Student: A tryptophan stands out in a loop of this site. What is the target, and how does the binder meet it?

Tutor: It is a DUF3016 domain-containing protein from Alteromonas, and the binder is an 80-residue minibinder. All structures here are computed, as is every verdict on whether binding rises, falls or holds.

Student: So we begin with these sequences.

Target: MRNIWLGAIPALVMLGASPAHAAELTVNWDAPEDFTDVKPVNEGRKHFRERTLQTLETYLSELAATLPPQQKLSLTVTDLDLAGEVWPSSFVGLGNSSADVRLVKRLYIPKMTFRYTLVDETGALVKQADVRLKDMGFMDGVSSRIKEEPLGYEKHMIKEWFTEEFEPQLSAKL

Starting binder: GEVHFQFTFKEPVGKVRIIIFRVDDDGNEIIEDDPNETGLIFEKDLSNLKKGDQVTVRIPEWDEKKWAKFGIRIERLPDN

Co-folded model of the target and the binder:
Amino acid sequence: MRNIWLGAIPALVMLGASPAHAAELTVNWDAPEDFTDVKPVNEGRKHFRERTLQTLETYLSELAATLPPQQKLSLTVTDLDLAGEVWPSSFVGLGNSSADVRLVKRLYIPKMTFRYTLVDETGALVKQADVRLKDMGFMDGVSSRIKEEPLGYEKHMIKEWFTEEFEPQLSAKL
Amino acid sequence: GEVHFQFTFKEPVGKVRIIIFRVDDDGNEIIEDDPNETGLIFEKDLSNLKKGDQVTVRIPEWDEKKWAKFGIRIERLPDN
């Protein structure tokens, strides 16, 4: 049972209700065509990149919604390296039109480089940092359902960082 | 070590079989006549996949030497 409500009252019991309004998120993807690894096998590079970045931006918005209301989180992302490496399609069967394949080994860790700024409703700085994510244990914890989703390794890496980074803000919301 | 294969499907498919198999020096699938000399590394049946669906195959003990040369095949299976 998960019950989270906005406010300072410690006796609040929450039963799955959404917040009245949520922290705003803005993401600036800085020269994303130059990111280390956001590449498909056979899909158009621009289309794959746009879908990938939109998926991560949506996930970041979901995380940001758990911050205190009226706060604004801004990220500038300067690099993204997806887990694994693109595997060349040289196989027999349906050919290259059915699926793209990424080969994932422990050495092919996901990475993300960005800076963020968190401000309150007046624009005053709450927190800021330069962040370099490298999830060296990304293949551990095989029971996590988030890792089975599209971009699951990257989402898990981001969630682990977010939860630790903003622990004081998340605790104050209760 | 452990290896994962992430399959991202680019079109809807009904029933499919993912097959990971050994290949010889010419790139041909190794056909096993002996149960102790299998060319098969992994197989899994999937159904009702949509465009954009991602499936992760996990092989905990990948043999880098034995499976240095391998292929991947996705076969359509009959629907019922």
């Amino acid at each position: 049972m998960r019950n989270i409500w906005l406010g300072a009252i410690p006796a609040l019991v929450m039963l799955g209700a959404s917040p009245a309004h949520a922290a705003e998120l803005t993401v600036n993807w800085d020269a994303p065509e130059d990111f280390t690894d956001v590449k498909p096998v056979n899909e158009g590079r621009k289309h794959f990149r746009e879908r990938t970045l939109q998926t991560l931006e949506t996930y970041l918005s979901e995380l940001a919604a758990t911050l205190p209301p009226q706060q604004k989180l801004s990220l500038t992302v300067t690099d993204l390296d997806l887990a694994g490496e693109v595997w060349p399609s040289s196989f027999v069967g349906l050919g290259n039109s059915s699926a793209d394949v990424r080969l994932v080994k422990r050495l092919y860790i996901p990475k993300m480089t960005f800076r963020y700024t968190l401000v309150d409703e007046t624009g005053a700085l709450v927190k800021q940092a330069d962040v370099r994510l490298k999830d060296m244990g990304f293949m551990d914890g095989v029971s996590s359902r988030i890792k089975e989703e599209p971009l699951g390794y990257e989402k898990h890496m981001i969630k682990e960082w977010f939860t630790e980074e903003f622990e004081p803000q998340l605790s104050a919301k209760l | 070590g452990e290896v994962h294969f992430q399959f991202t499907f680019k079109e809807p498919v009904g029933k499919v079989r993912i097959i990971i198999f050994r290949v010889d020096d010419d790139g041909n699938e190794i056909i096993e006549d002996d149960p102790n000399e299998t060319g098969l590394i992994f197989e899994k049946d999937l159904s009702n996949l949509k465009k954009g669906d991602q499936v992760t195959v996990r092989i905990p003990e990948w043999d880098e030497k034995k499976w240095a040369k391998f292929g991947i095949r996705i076969e359509r299976l009959p629907d019922n």

Tutor: Yes. The binder's first strand pairs backbone to backbone with the target's S98 to V104, while its fifth strand rests against that tryptophan, W87, and nearby F91 and L94. Each design is compared with the incumbent, the best so far.

Student: Following Q6I and R76L, how does the binder compare with the start?

Tutor: It is predicted to bind better and becomes the incumbent. Like glutamine, I6 bonds to the target's R102 backbone and packs on V104 and Y153. Isoleucine may suit this strand and its greasy neighbours better, but the contacts show no clear cause. Position 76 has no steady contact either way, and neither substitution can take sole credit.

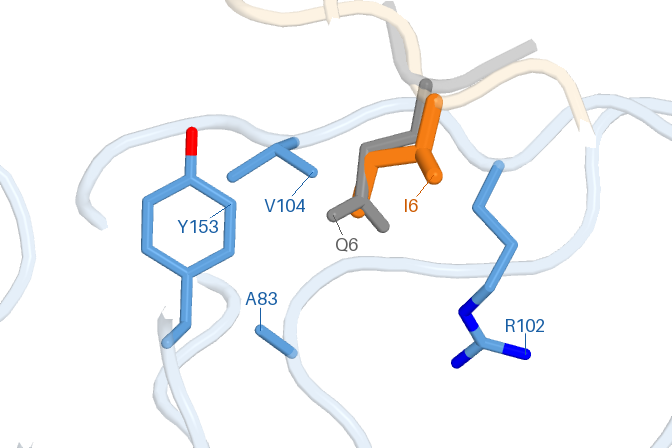
Q6I beside the target's R102, V104 and Y153, with the old side chain gray, the new one orange and target residues blue. Only one of the repeated predictions is pictured each time, with dashes for its possible hydrogen bonds; the text follows the consensus of the predictions, so the two can differ.

Student: Would the F9V and R58Q variant bind weaker than the incumbent, or stronger?

Tutor: Weaker, the prediction says. The binder's F9 packs on the target's S98 and A99, whereas valine only grazes A99. On the fourth strand, R58 lies against S144, while glutamine just brushes K147. Both shorter side chains plausibly leave gaps.

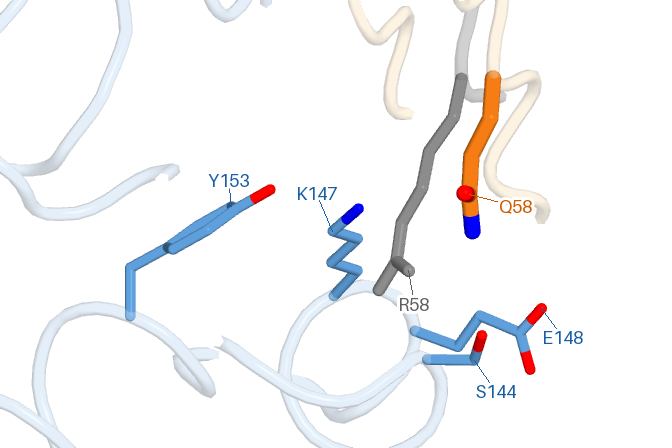
R58Q with the target's S144, K147 and E148.

Student: Explain what I72S does to binding.

Tutor: Predicted binding is about unchanged, so isoleucine stays. I72 packs on the target's W87 and makes backbone hydrogen bonds with F91 and G93; serine simply packs on F91. The binder's V3 and F70 gain contact with L103, and E11 bonds to S98, which may compensate.

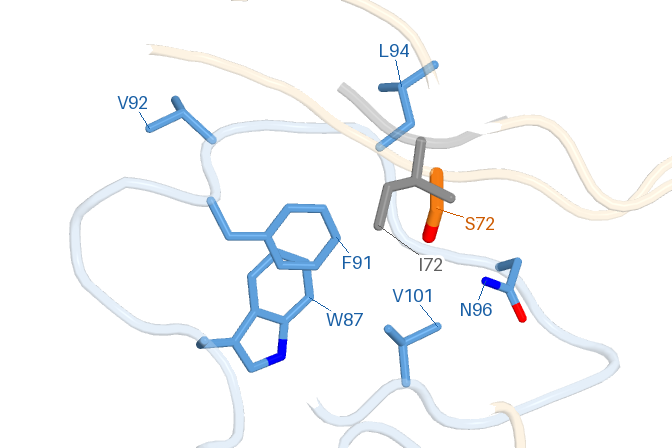
I72S among the target's W87, F91 and L94.

Student: How does the design with H4Q and E64D compare?

Tutor: It is expected to bind comparably and is not adopted. Glutamine keeps histidine's hydrogen bonds to the target's Y153 and V104 backbone but leaves M139. Aspartate preserves the salt bridge with K105. Elsewhere, the binder's I6 loses Y153, and the target's K147 gains a salt bridge with E2 but also an unfavorably like-charged neighbour, R58.

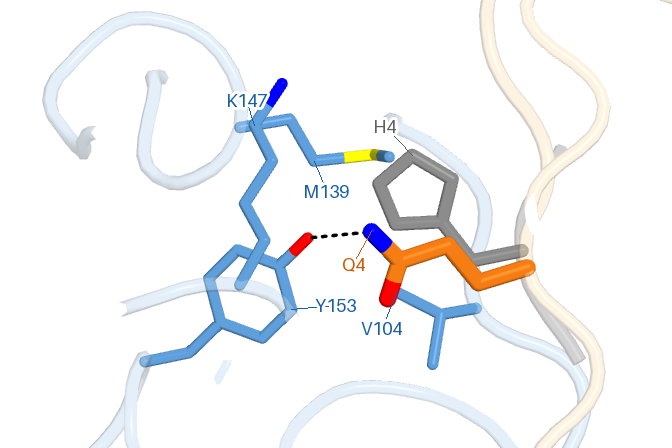
H4Q with the target's V104, M139, K147 and Y153.

Student: Would E64Y with I74P bind weaker or stronger?

Tutor: Most likely weaker, by the prediction. Tyrosine trades the salt bridge with the target's K105 for packing. Proline lies along F91 to L94, where isoleucine touches only lightly in this comparison. Despite that added contact, the lost charge pair or proline's poor fit in a strand may cost more.

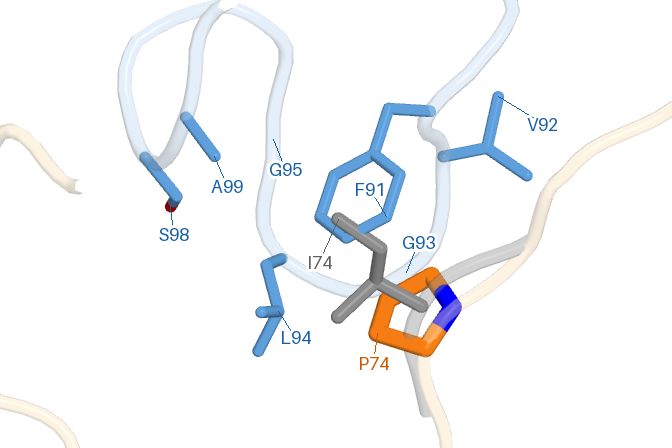
I74P beside the target's F91, V92, G93 and L94.

Student: What do E11K and F70M do?

Tutor: They leave computed binding roughly unchanged, and the incumbent stands. Lysine keeps glutamate's contact with the target's S98 and adds a hydrogen bond to S97. Methionine covers W87 as phenylalanine does, suggesting that an aromatic ring is optional there.

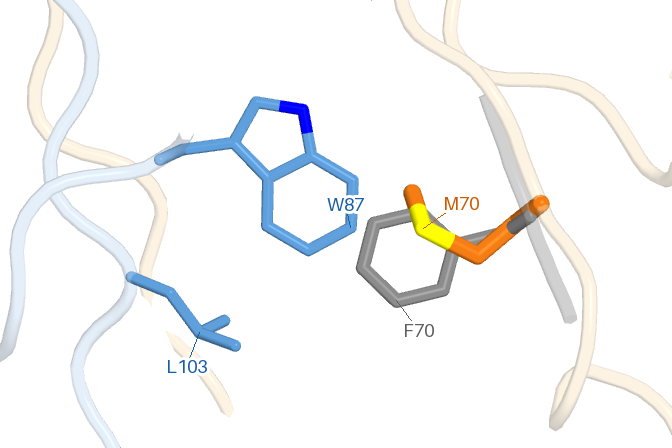
F70M with the target's W87 and L103.

Student: Following H4Y and R58W, how does the binder compare?

Tutor: It is predicted to bind worse. In the incumbent, H4 nestles among the target's V104, M139 and Y153, and R58 meets S144. The variant has no reliable placement on the target, so its contacts cannot be read. Larger rings may crowd this region, but that is a guess.

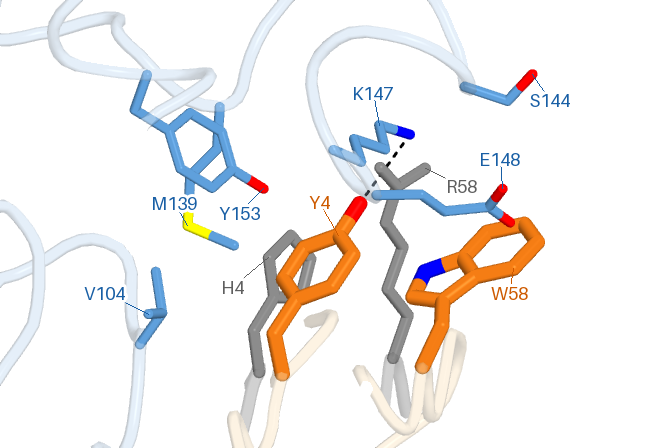
H4Y and R58W with the target's V104, M139, S144 and Y153.

Student: Would H4Q with K10Y be weaker or stronger?

Tutor: Far stronger in the prediction, and both substitutions carry forward. In the binder's loop, K10 already contacts the target's N42 and S97 to D100. Tyrosine keeps these partners, extends its packing to E43 and S97, and adds a hydrogen bond to the S98 backbone. Q4 retains histidine's contacts, with the same shifts around K147 and I6 as before. Since H4Q brings no gain alongside E64D, the broad ring at 10 is the likelier cause, though it is not tested alone.

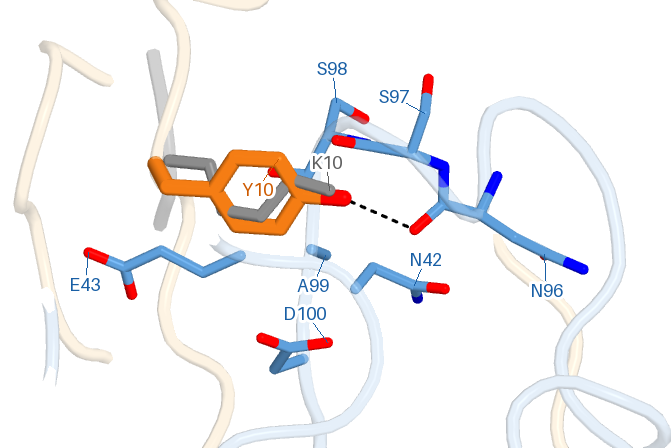
K10Y with the target's N42, E43, S97, S98 and D100.

Student: Explain what V3L and L76I do.

Tutor: They impair predicted binding. Leucine at 3 adds the target's L103 to valine's contact with K105. In this incumbent L76 reaches the target's L94, and isoleucine loses that hold. That loss could matter, as could giving up valine's preference for strands.

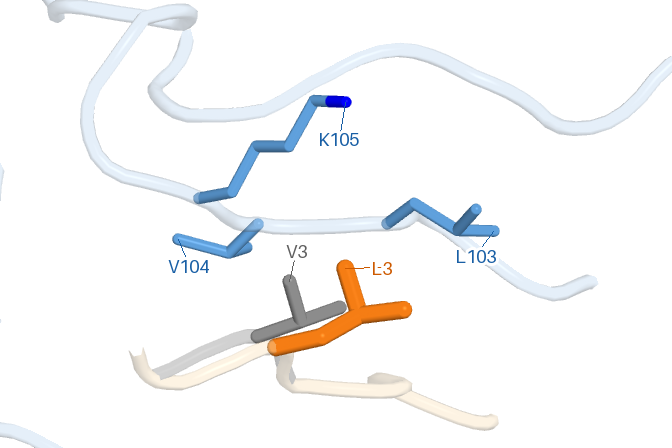
V3L beside the target's L103, V104 and K105.

Student: How does the design with V3W and F9K compare?

Tutor: It is also expected to bind worse. Tryptophan reaches the target's L103 as well as K105, but lysine gives up phenylalanine's packing on A99 and hardly meets S98. The binder's Y10 gains hydrogen bonds to E43 and D100 while losing N42 and its S97 bond, and Q4 stops packing on V104. Either substitution may unsettle the paired strand.

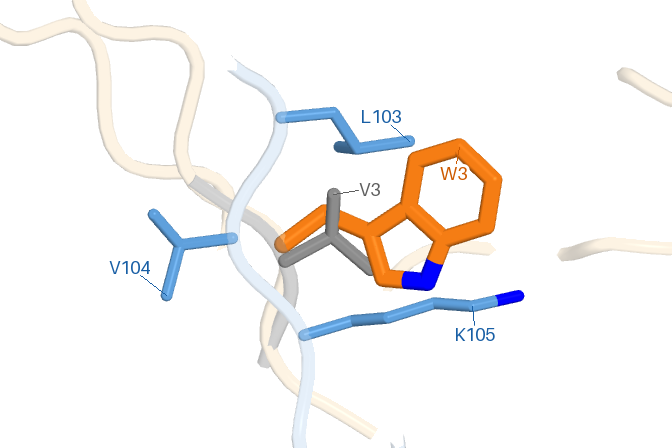
V3W beside the target's L103, V104 and K105.

Student: Would V16A weaken or strengthen binding?

Tutor: Probably neither; the predictions are roughly equal, so valine stays. This position on the binder's second strand makes no lasting target contact with either side chain.

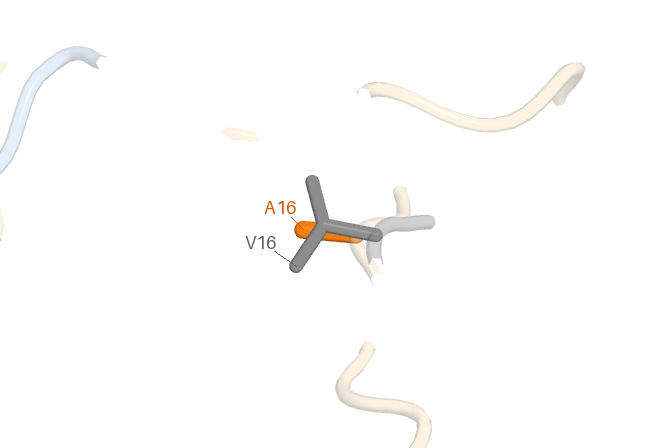
V16A, with no target residue close enough to be drawn.

Student: What does I72W do?

Tutor: It impairs computed binding. Tryptophan packs on the target's F91 and V101, losing isoleucine's contact with W87 and the backbone bonds to F91 and G93. Serine loses those too at no clear cost, so I suspect the bulk itself fits badly against this part of the target.

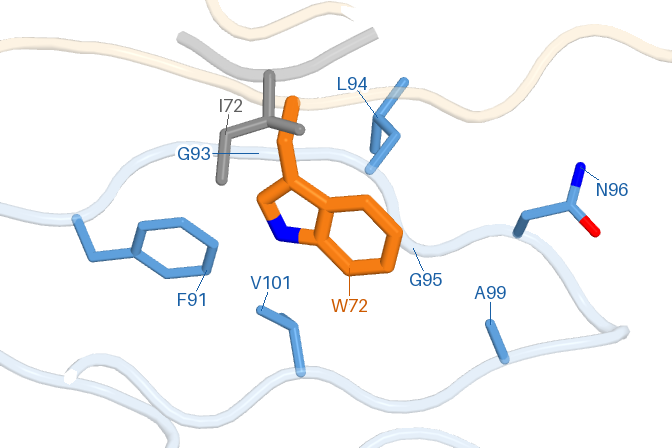
I72W among the target's F91, G93, L94 and V101.

Student: Following T56N, how does the binder compare?

Tutor: It is predicted to bind better and becomes the incumbent. Threonine, on the fourth strand, only packs against the target's E148. Asparagine also makes a hydrogen bond to that residue's backbone, plausibly because its amide reaches farther. The binder's Q4 leaves M139 but bonds to the K147 backbone, and R58 packs on S144.

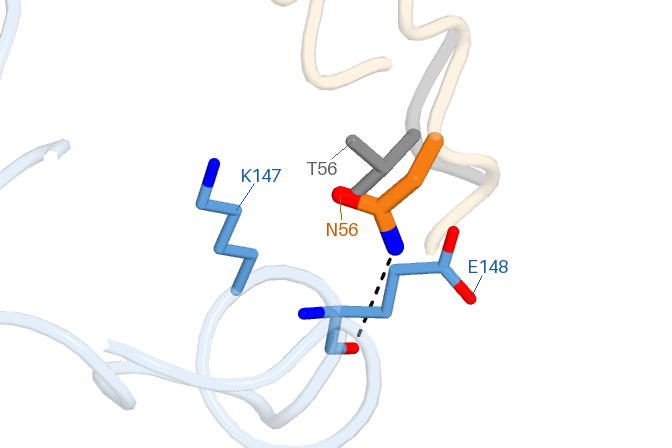
T56N with the target's K147 and E148.

Student: Would F70Y bind weaker or stronger?

Tutor: The two are predicted to be about equal, so phenylalanine remains. Both rings pack on the target's W87, and the hydroxyl finds no partner on the target. The binder's I72 loses its backbone bond to F91 without evident cost.

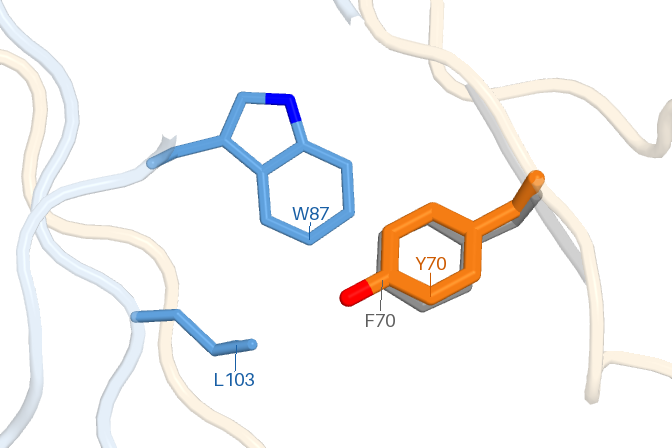
F70Y with the target's W87 and L103.

Student: Explain what E11T does.

Tutor: It leaves expected binding much the same and is not kept. Glutamate rests on the target's S98, while threonine scarcely reaches it. Together with the lysine result, this suggests that position 11 contributes little.

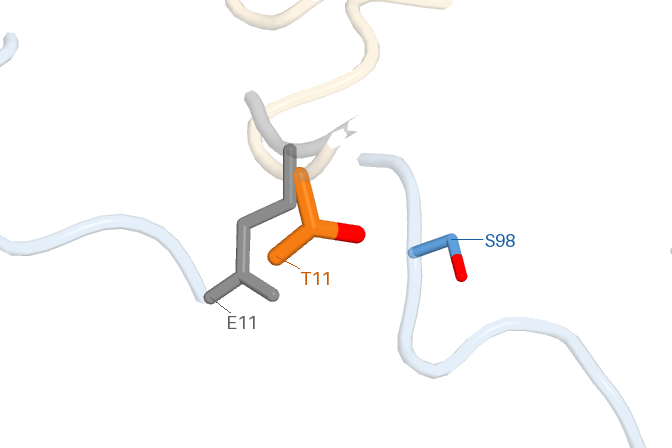
E11T beside the target's S98.

Student: Which design is best overall?

Tutor: The one carrying H4Q, Q6I, K10Y, T56N and R76L. It is predicted to bind far better than the start, with a confidently modelled interface.

Its sequence: GEVQFIFTFYEPVGKVRIIIFRVDDDGNEIIEDDPNETGLIFEKDLSNLKKGDQVNVRIPEWDEKKWAKFGIRIELLPDN

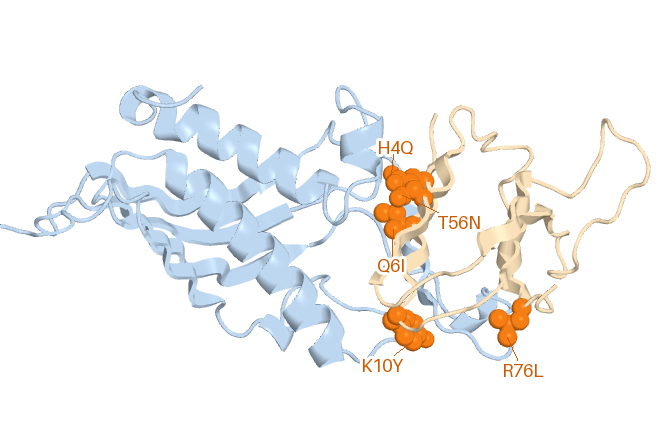
The final complex, with the target pale blue, the binder pale orange and side chains that differ from the start as orange spheres.

Student: What does this target want from a binder?

Tutor: The predictions favor a strand paired with the target's S98 to V104 through binder positions 4, 6, 8 and 10. They favor tyrosine at 10, spread across N42, E43 and S98 to D100. At 4, histidine or glutamine supplies a hydrogen bond to Y153, with hydrophobic I6 against V104 and F9 against A99.

Around that strand, they favor asparagine at 56 for the target's E148 backbone, arginine at 58 beside S144 and E148, and an acid at 64 facing K105. Position 70 accepts phenylalanine, tyrosine or methionine against W87, and 11 and 16 appear tolerant.

The clearest thing to avoid is tryptophan at 72. Larger residues at 3, replacing F9 or R58, tyrosine at 4 or 64, proline at 74 and isoleucine at 76 all appear in designs predicted to bind worse, but only in pairs, so each is a caution rather than a rule.